# Nanobody replacements against p53 and DNA damage-regulated protein 1

Target, p53 and DNA damage-regulated protein 1: MAQVALGSEAERVLLYLSEVEELAEEVLADKQQIVDLDLKRNQNREALRALQRDPSQSDKVMVCFGNMFIKLPRPRTKDMIQRDQEHLDEEIEKLRKQLKGKVSRLLEAQGKPELKGFNLKPLSQEEMRALNVILKG

Starting nanobody, numbered sequentially along the chain: EVQLQASGGGLVQPGGSLRLSCAASGITVSDFIMSWYRQAPGKQREVVATIFTDGDTYYQDSVEGRFTISRDMAKNTVYLQMNSLKPEDTAVYFCNALAITPDRFGYWGQGTQVTVSS

A model of the two together, with the target as the first chain:
Amino acid sequence: MAQVALGSEAERVLLYLSEVEELAEEVLADKQQIVDLDLKRNQNREALRALQRDPSQSDKVMVCFGNMFIKLPRPRTKDMIQRDQEHLDEEIEKLRKQLKGKVSRLLEAQGKPELKGFNLKPLSQEEMRALNVILKG
Amino acid sequence: EVQLQASGGGLVQPGGSLRLSCAASGITVSDFIMSWYRQAPGKQREVVATIFTDGDTYYQDSVEGRFTISRDMAKNTVYLQMNSLKPEDTAVYFCNALAITPDRFGYWGQGTQVTVSS
């Protein structure tokens, strides 16, 4: 029974850590989404290069629709990939701006004196794990 | 082991300039969101400048136009060029590399004192 004794100051620390952790999770999720979109954009770039570089290439190319791969005629595929690249560029830029906004809030939270003033040293891994069990279940 | 070593602080007259340096080891500065914070006596520590991994920069309103954050990849160092310094810029300045781990909320350097007075 490893239970941390919690007073009102400990409750304040737990609330601040929970808010910071939720924001950090949002930042990591947005970052992962950008990585996933960029991977697709790189795959599209490679496909476009092949379609444009060599006119003797196959009449059909593999195109990803969600989690499926479908072969489509080359001219239609080129147009679809070009339009998809434009959409991906726009979406990635939008997510980058959103991510920077969330990171700015995270940086401000790191400056708050209540985290430093309540505990002059970082929480141990055991304390953090106990807080995660209490706060997340 | 990650170490951030801030330097370049000092005493300067109002209107003067200083350049702070944050030499990093154990990390590559371009892989991290790097920030400068400052803390004046009796005040909260506050972020004043940030440089993102893609090179974008953000500044606190009170320093925008006067301070410039930059980095040198060859020296693995982050800089804060501070121009047109005012007495209200007097503080201990810290550099920070953002990290989100179970037991850390960023890597911090030792502070360097900047004092602006006549």

Nothing was measured in the lab, so every structure and outcome here is a computed prediction.

## Design 1: N96Y/L98Y

Against the starting nanobody, N96Y/L98Y lost on predicted binding. Both CDR3 residues had grazed target L107 and Q110, with binder L98 also near target V103 and L106. The variant had no reliable pose, perhaps because two aromatic rings were too bulky against this helix.

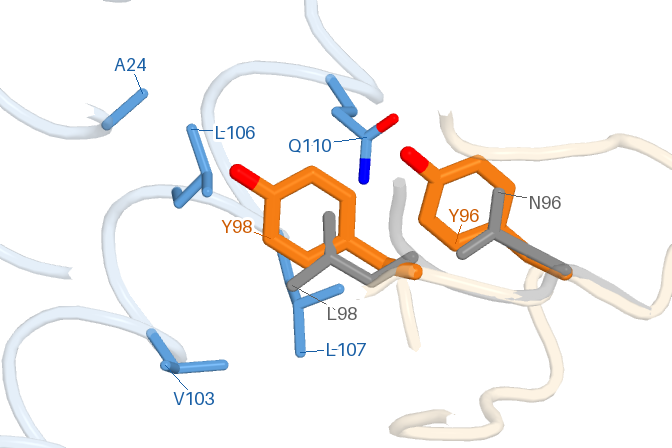
N96Y/L98Y overlaid on the earlier pose near target V103, L106, L107 and Q110, with old side chains gray, new ones orange and target residues blue. Throughout, dashed lines are the polar contacts of just the one model drawn; the discussion ignores those that don't recur across predictions.

## Design 2: P102Y

The P102Y variant was set against the running best, and its predicted binding was about the same. The CDR3 proline had no steady contact, and the tyrosine only brushed target N119 and P122, while binder Y58 lost its packing on target K100. The starting nanobody stayed.

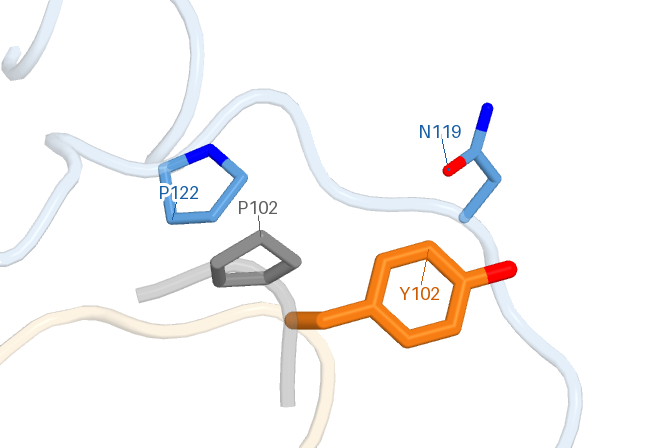
P102Y near target N119 and P122, with the old binder overlaid on the new pose.

## Design 3: D56E

D56E seemed to diminish predicted affinity. In CDR2, D56 had packed against target K100 and formed a salt bridge with it. Glutamate kept the charge but gave no dependable pose, suggesting that side-chain length mattered too.

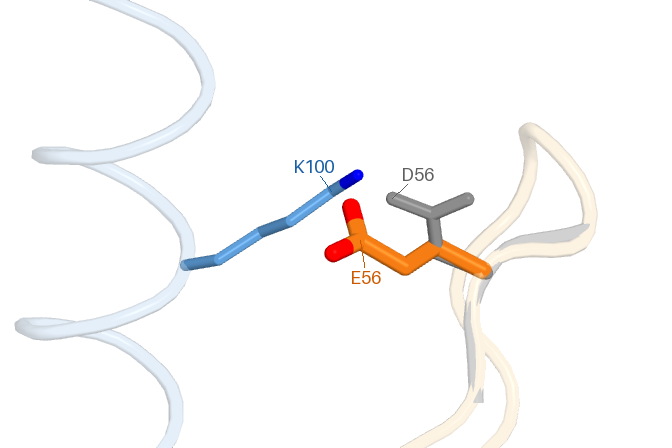
D56E overlaid on the earlier pose beside target K100.

## Design 4: F52K/D56K

Against the running best, F52K/D56K was predicted to bind more weakly. Binder F52 had rested on target K100 and V103, next to the D56 salt bridge. No convincing pose emerged, plausibly because two new lysines faced a positively charged target residue.

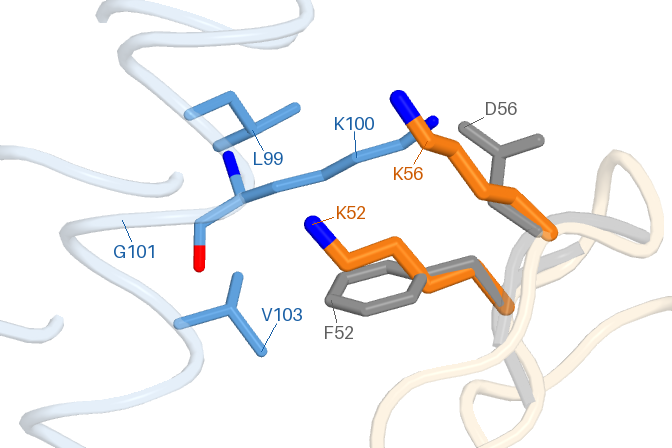
F52K/D56K overlaid on the earlier pose near target K100 and V103.

## Design 5: T50L/L98Y

Set against the running best, T50L/L98Y was predicted to be the inferior binder. T50 in CDR2 had packed on target L107, which binder L98 also grazed. The variant could not be placed confidently. Both losing designs with L98Y hinted at crowding, but neither isolated it.

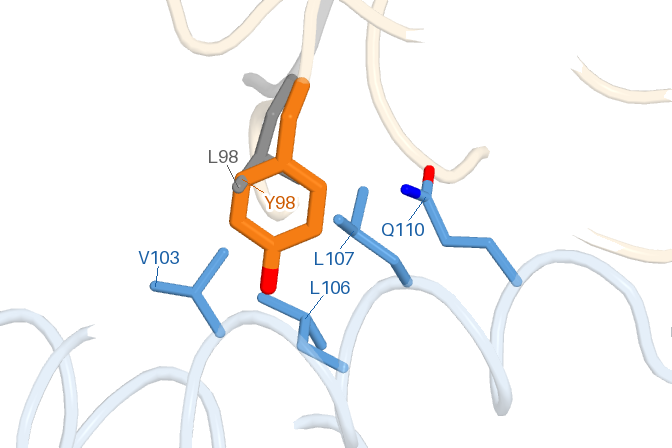
L98Y overlaid on the earlier pose near target V103, L106, L107 and Q110.

## Design 6: I33L/F105T

I33L/F105T appeared to lower modelled affinity. I33 in CDR1 had leaned on target V103, and F105 in CDR3 on target V20 and Q110. The variant's pose was uncertain. Threonine offers much less nonpolar surface than phenylalanine, although either replacement could have been responsible.

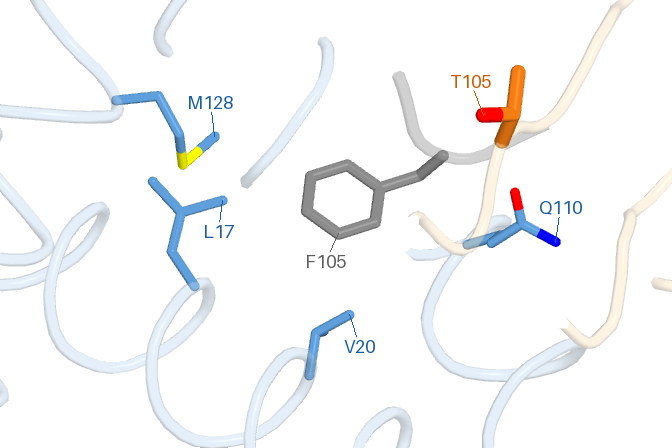
F105T overlaid on the earlier pose near target V20 and Q110.

## Design 7: I33S/T50F

Against the running best, I33S/T50F lost on computed binding, with no trustworthy pose. The original residues had covered target V103 and L107, respectively. Serine may have left the valine exposed, or phenylalanine may have crowded the leucine.

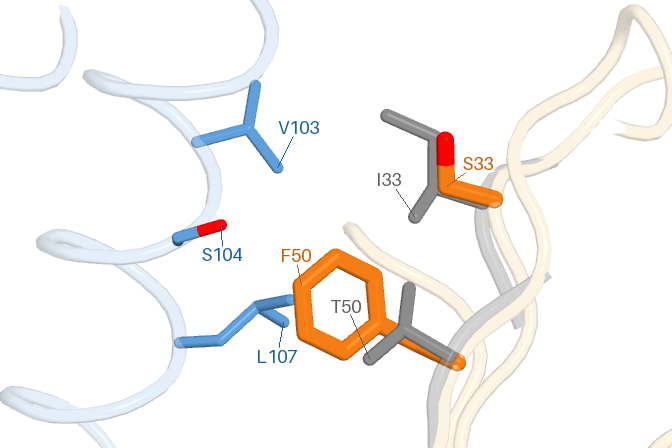
I33S/T50F overlaid on the earlier pose near target V103, S104 and L107.

## Design 8: D54W/I100G

The D54W/I100G variant showed inferior predicted binding to the running best and found no reliable pose. It gave up both the salt bridge from CDR2 D54 to target K100 and the packing of CDR3 I100 on target A24 and L106.

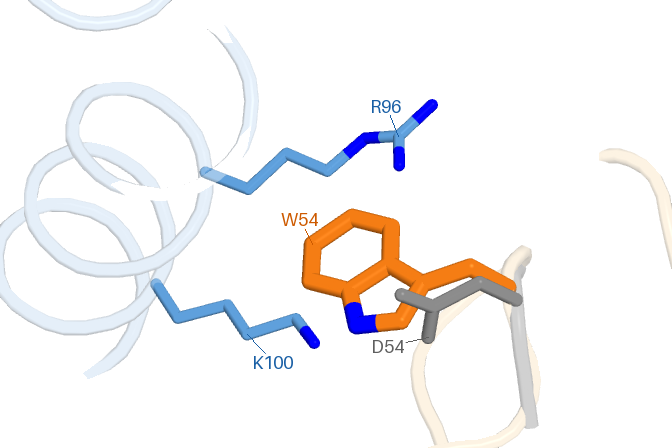
D54W overlaid on the earlier pose near target R96 and K100.

## Design 9: D54W

D54W alone seemed to enhance predicted affinity and became the running best. The salt bridge gave way to tryptophan packing on target R96, L99 and K100. Arginine and lysine have long hydrocarbon stems, which can join a leucine in supporting a broad ring.

The pose shifted: binder L98 gained packing on target V103 and binder F105 on target L106, while binder Y58 lost it on target K100. This result also pointed to I100G as the liability in design 8.

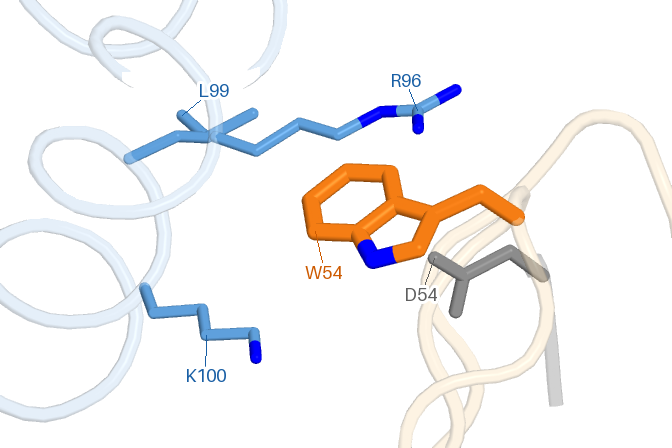
D54W with target R96, L99 and K100.

## Design 10: R104K/G106S

Against the running best, R104K/G106S won on predicted binding by a wide margin, and both replacements were carried forward. In CDR3, G106 had only skimmed target Q110, whereas the serine hydrogen-bonded to it. Neither arginine nor lysine at binder position 104 made a steady contact. The new bond was the visible explanation, but the credit could not be divided.

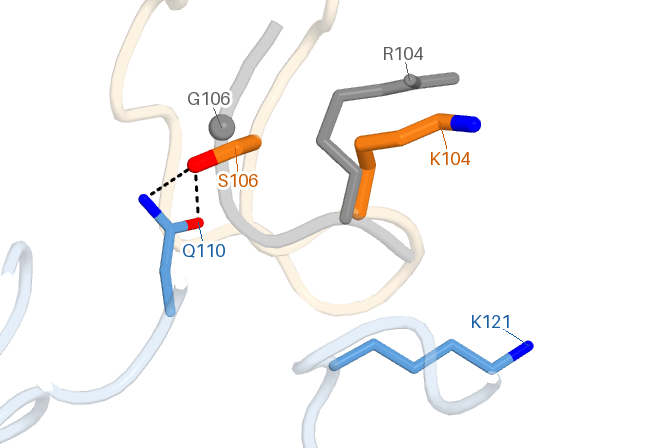
R104K/G106S with target Q110 and K121.

## Design 11: N96I/I100L

Compared with the running best, N96I/I100L had far inferior predicted binding and no dependable pose. Binder I100 had been nestled against target A24, V27 and L28, while binder N96 lightly touched target L107 and Q110. Leucine's different branching may have fitted poorly, or losing the polar asparagine may have hurt.

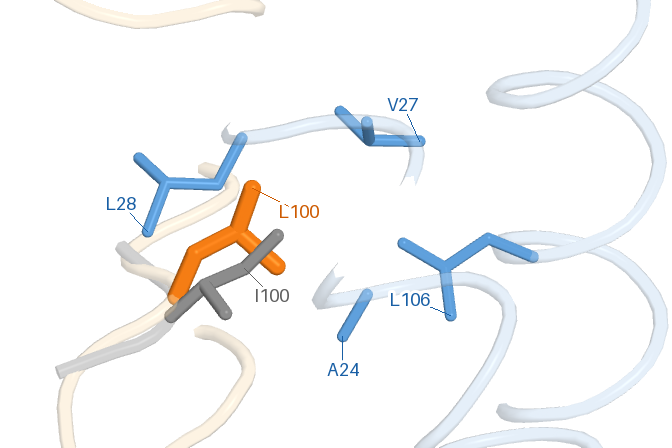
I100L with target A24, V27, L28 and L106.

## Design 12: I33L/T50Y

I33L/T50Y seemed to diminish predicted affinity. Binder L33 still packed on target V103, and binder Y50 reached that valine as well as the threonine's partner, target L107. The pose shifted, possibly to accommodate the ring, but the contacts alone did not explain the loss.

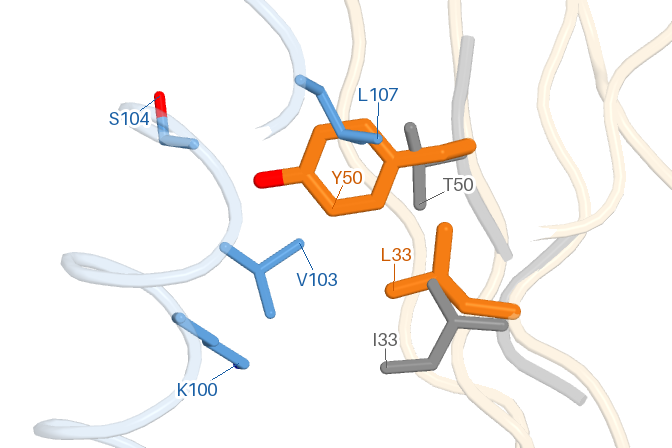
I33L/T50Y with target K100, V103, S104 and L107.

## Design 13: W54I/N96T

Against the running best, W54I/N96T lost heavily on modelled binding, and its pose was unresolved. Isoleucine probably could not span target R96, L99 and K100 as tryptophan had. However, binder N96, beside target L107 and Q110, had changed too.

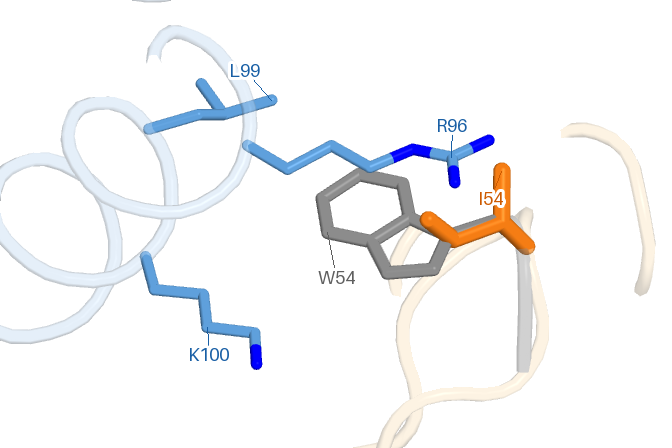
W54I overlaid on the earlier pose near target R96, L99 and K100.

## Design 14: K104Y

The K104Y variant was set against the running best, and its computed binding was far inferior, with no credible pose. Binder K104 had made no steady target contact, so the contacts did not explain this. An effect on CDR3 shape or charge was possible.

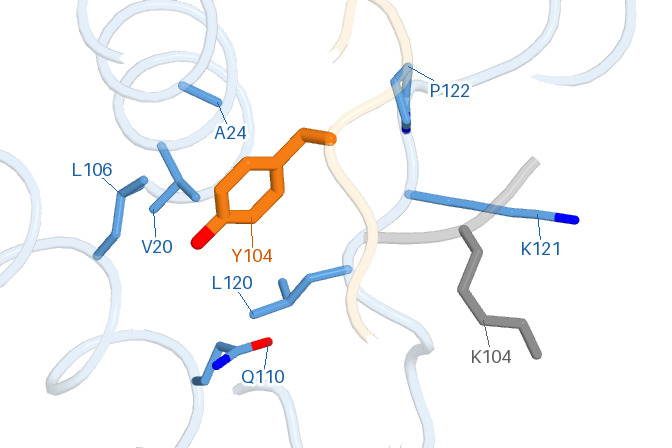
K104Y overlaid on the earlier pose near target Q110, L120, K121 and P122.

## Design 15: W54D/K104R

W54D/K104R appeared to cut predicted affinity sharply. Binder D54 regained its salt bridge to target K100, but the tryptophan's packing disappeared, as did that of framework V47 on target L107. Binder R104 again had no steady partner. Binder S106 remained, so it was evidently not enough to sustain the gains alone.

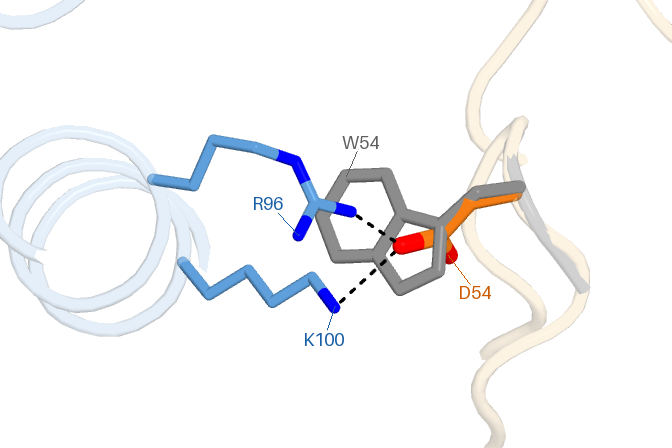
W54D near target R96 and K100, with the old binder overlaid on the new pose.

## Design 16: F52Y/Y58Q

Against the running best, F52Y/Y58Q won on predicted binding, and both CDR2 replacements were kept. Binder Y52 preserved the aromatic packing on target K100 and V103. Binder Q58 hydrogen-bonded to target S104, which the old tyrosine had merely brushed. A flexible amide may suit that hydroxyl better, though neither replacement was tested alone.

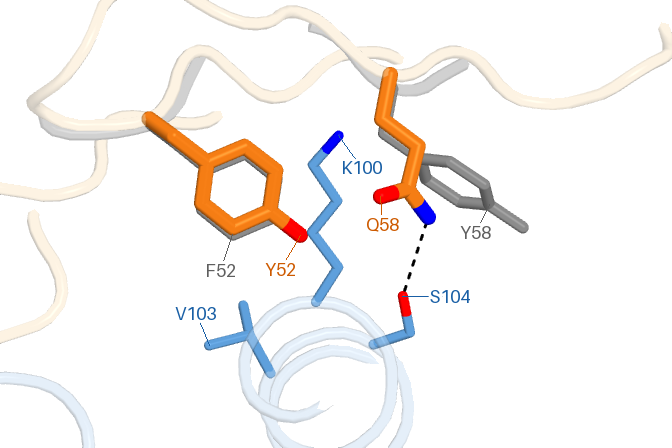
F52Y/Y58Q with target K100, V103 and S104.

## Design 17: D56Y/I100T

Set against the running best, D56Y/I100T was predicted to bind far worse. Binder position 56 lost its salt bridge and packing with target K100, and the tyrosine only grazed target K121 and P122 in a different pose. Binder position 100 traded target A24, V27, L28 and L106 for E21. Two likely anchors had gone at once.

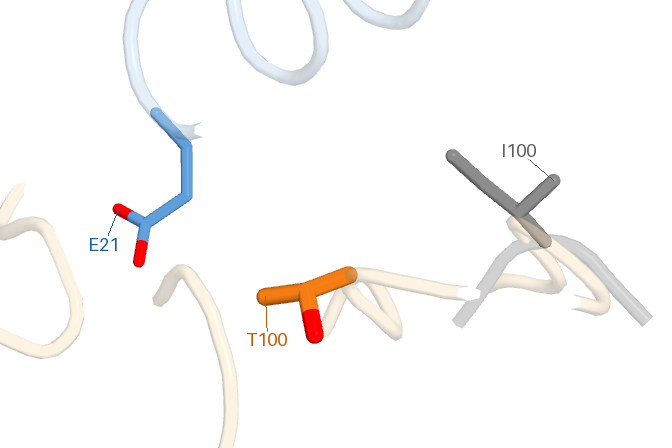
I100T near target E21, with the old binder overlaid on the new pose.

## The best design

Design 16 was best overall, carrying F52Y/D54W/Y58Q/R104K/G106S. Its predicted binding was far better than the starting nanobody's, although the modelled interface was only moderately confident.

Final sequence: EVQLQASGGGLVQPGGSLRLSCAASGITVSDFIMSWYRQAPGKQREVVATIYTWGDTQYQDSVEGRFTISRDMAKNTVYLQMNSLKPEDTAVYFCNALAITPDKFSYWGQGTQVTVSS

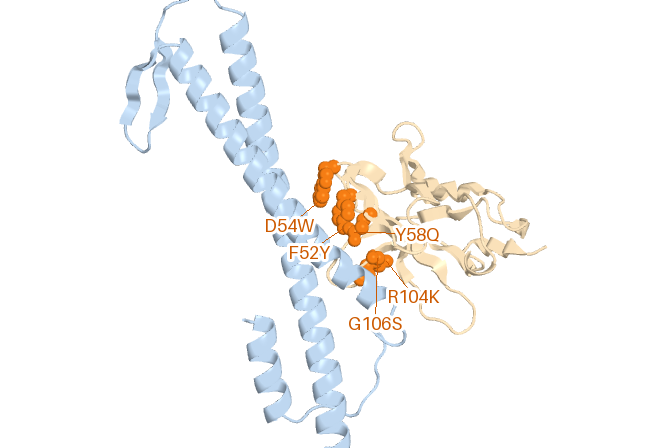
The final complex, with the target pale blue, the binder pale orange and side chains that differ from the start as orange spheres.

## What the predictions favored

The predictions favored covering the target helix from R96 to Q110. Around target K100, that meant a broad tryptophan at binder position 54, an aromatic ring at 52 and a short acidic side chain at 56.

Along target V103, L106 and L107, they favored modestly sized binder residues: I33, V47, T50 and L98. On the other contacted helix, binder I100 covered target A24, V27 and L28, and binder F105 covered target V20 and A24.

Polar partners completed the interface, with binder Q58 bonding to target S104 and binder S106 to target Q110. In the framework, Y37 bonded to target Q110 and the L107 backbone, R45 made a backbone bond to target G111, Q44 packed on target K112 and P113, and W108 on target Q110.

The predictions argued against glutamate at binder position 56, tyrosine in place of binder K104, and lysines facing target K100. Designs that enlarged binder T50 or L98, or replaced binder I33, N96 or I100, also lost, but always with paired replacements, so those warnings were less specific.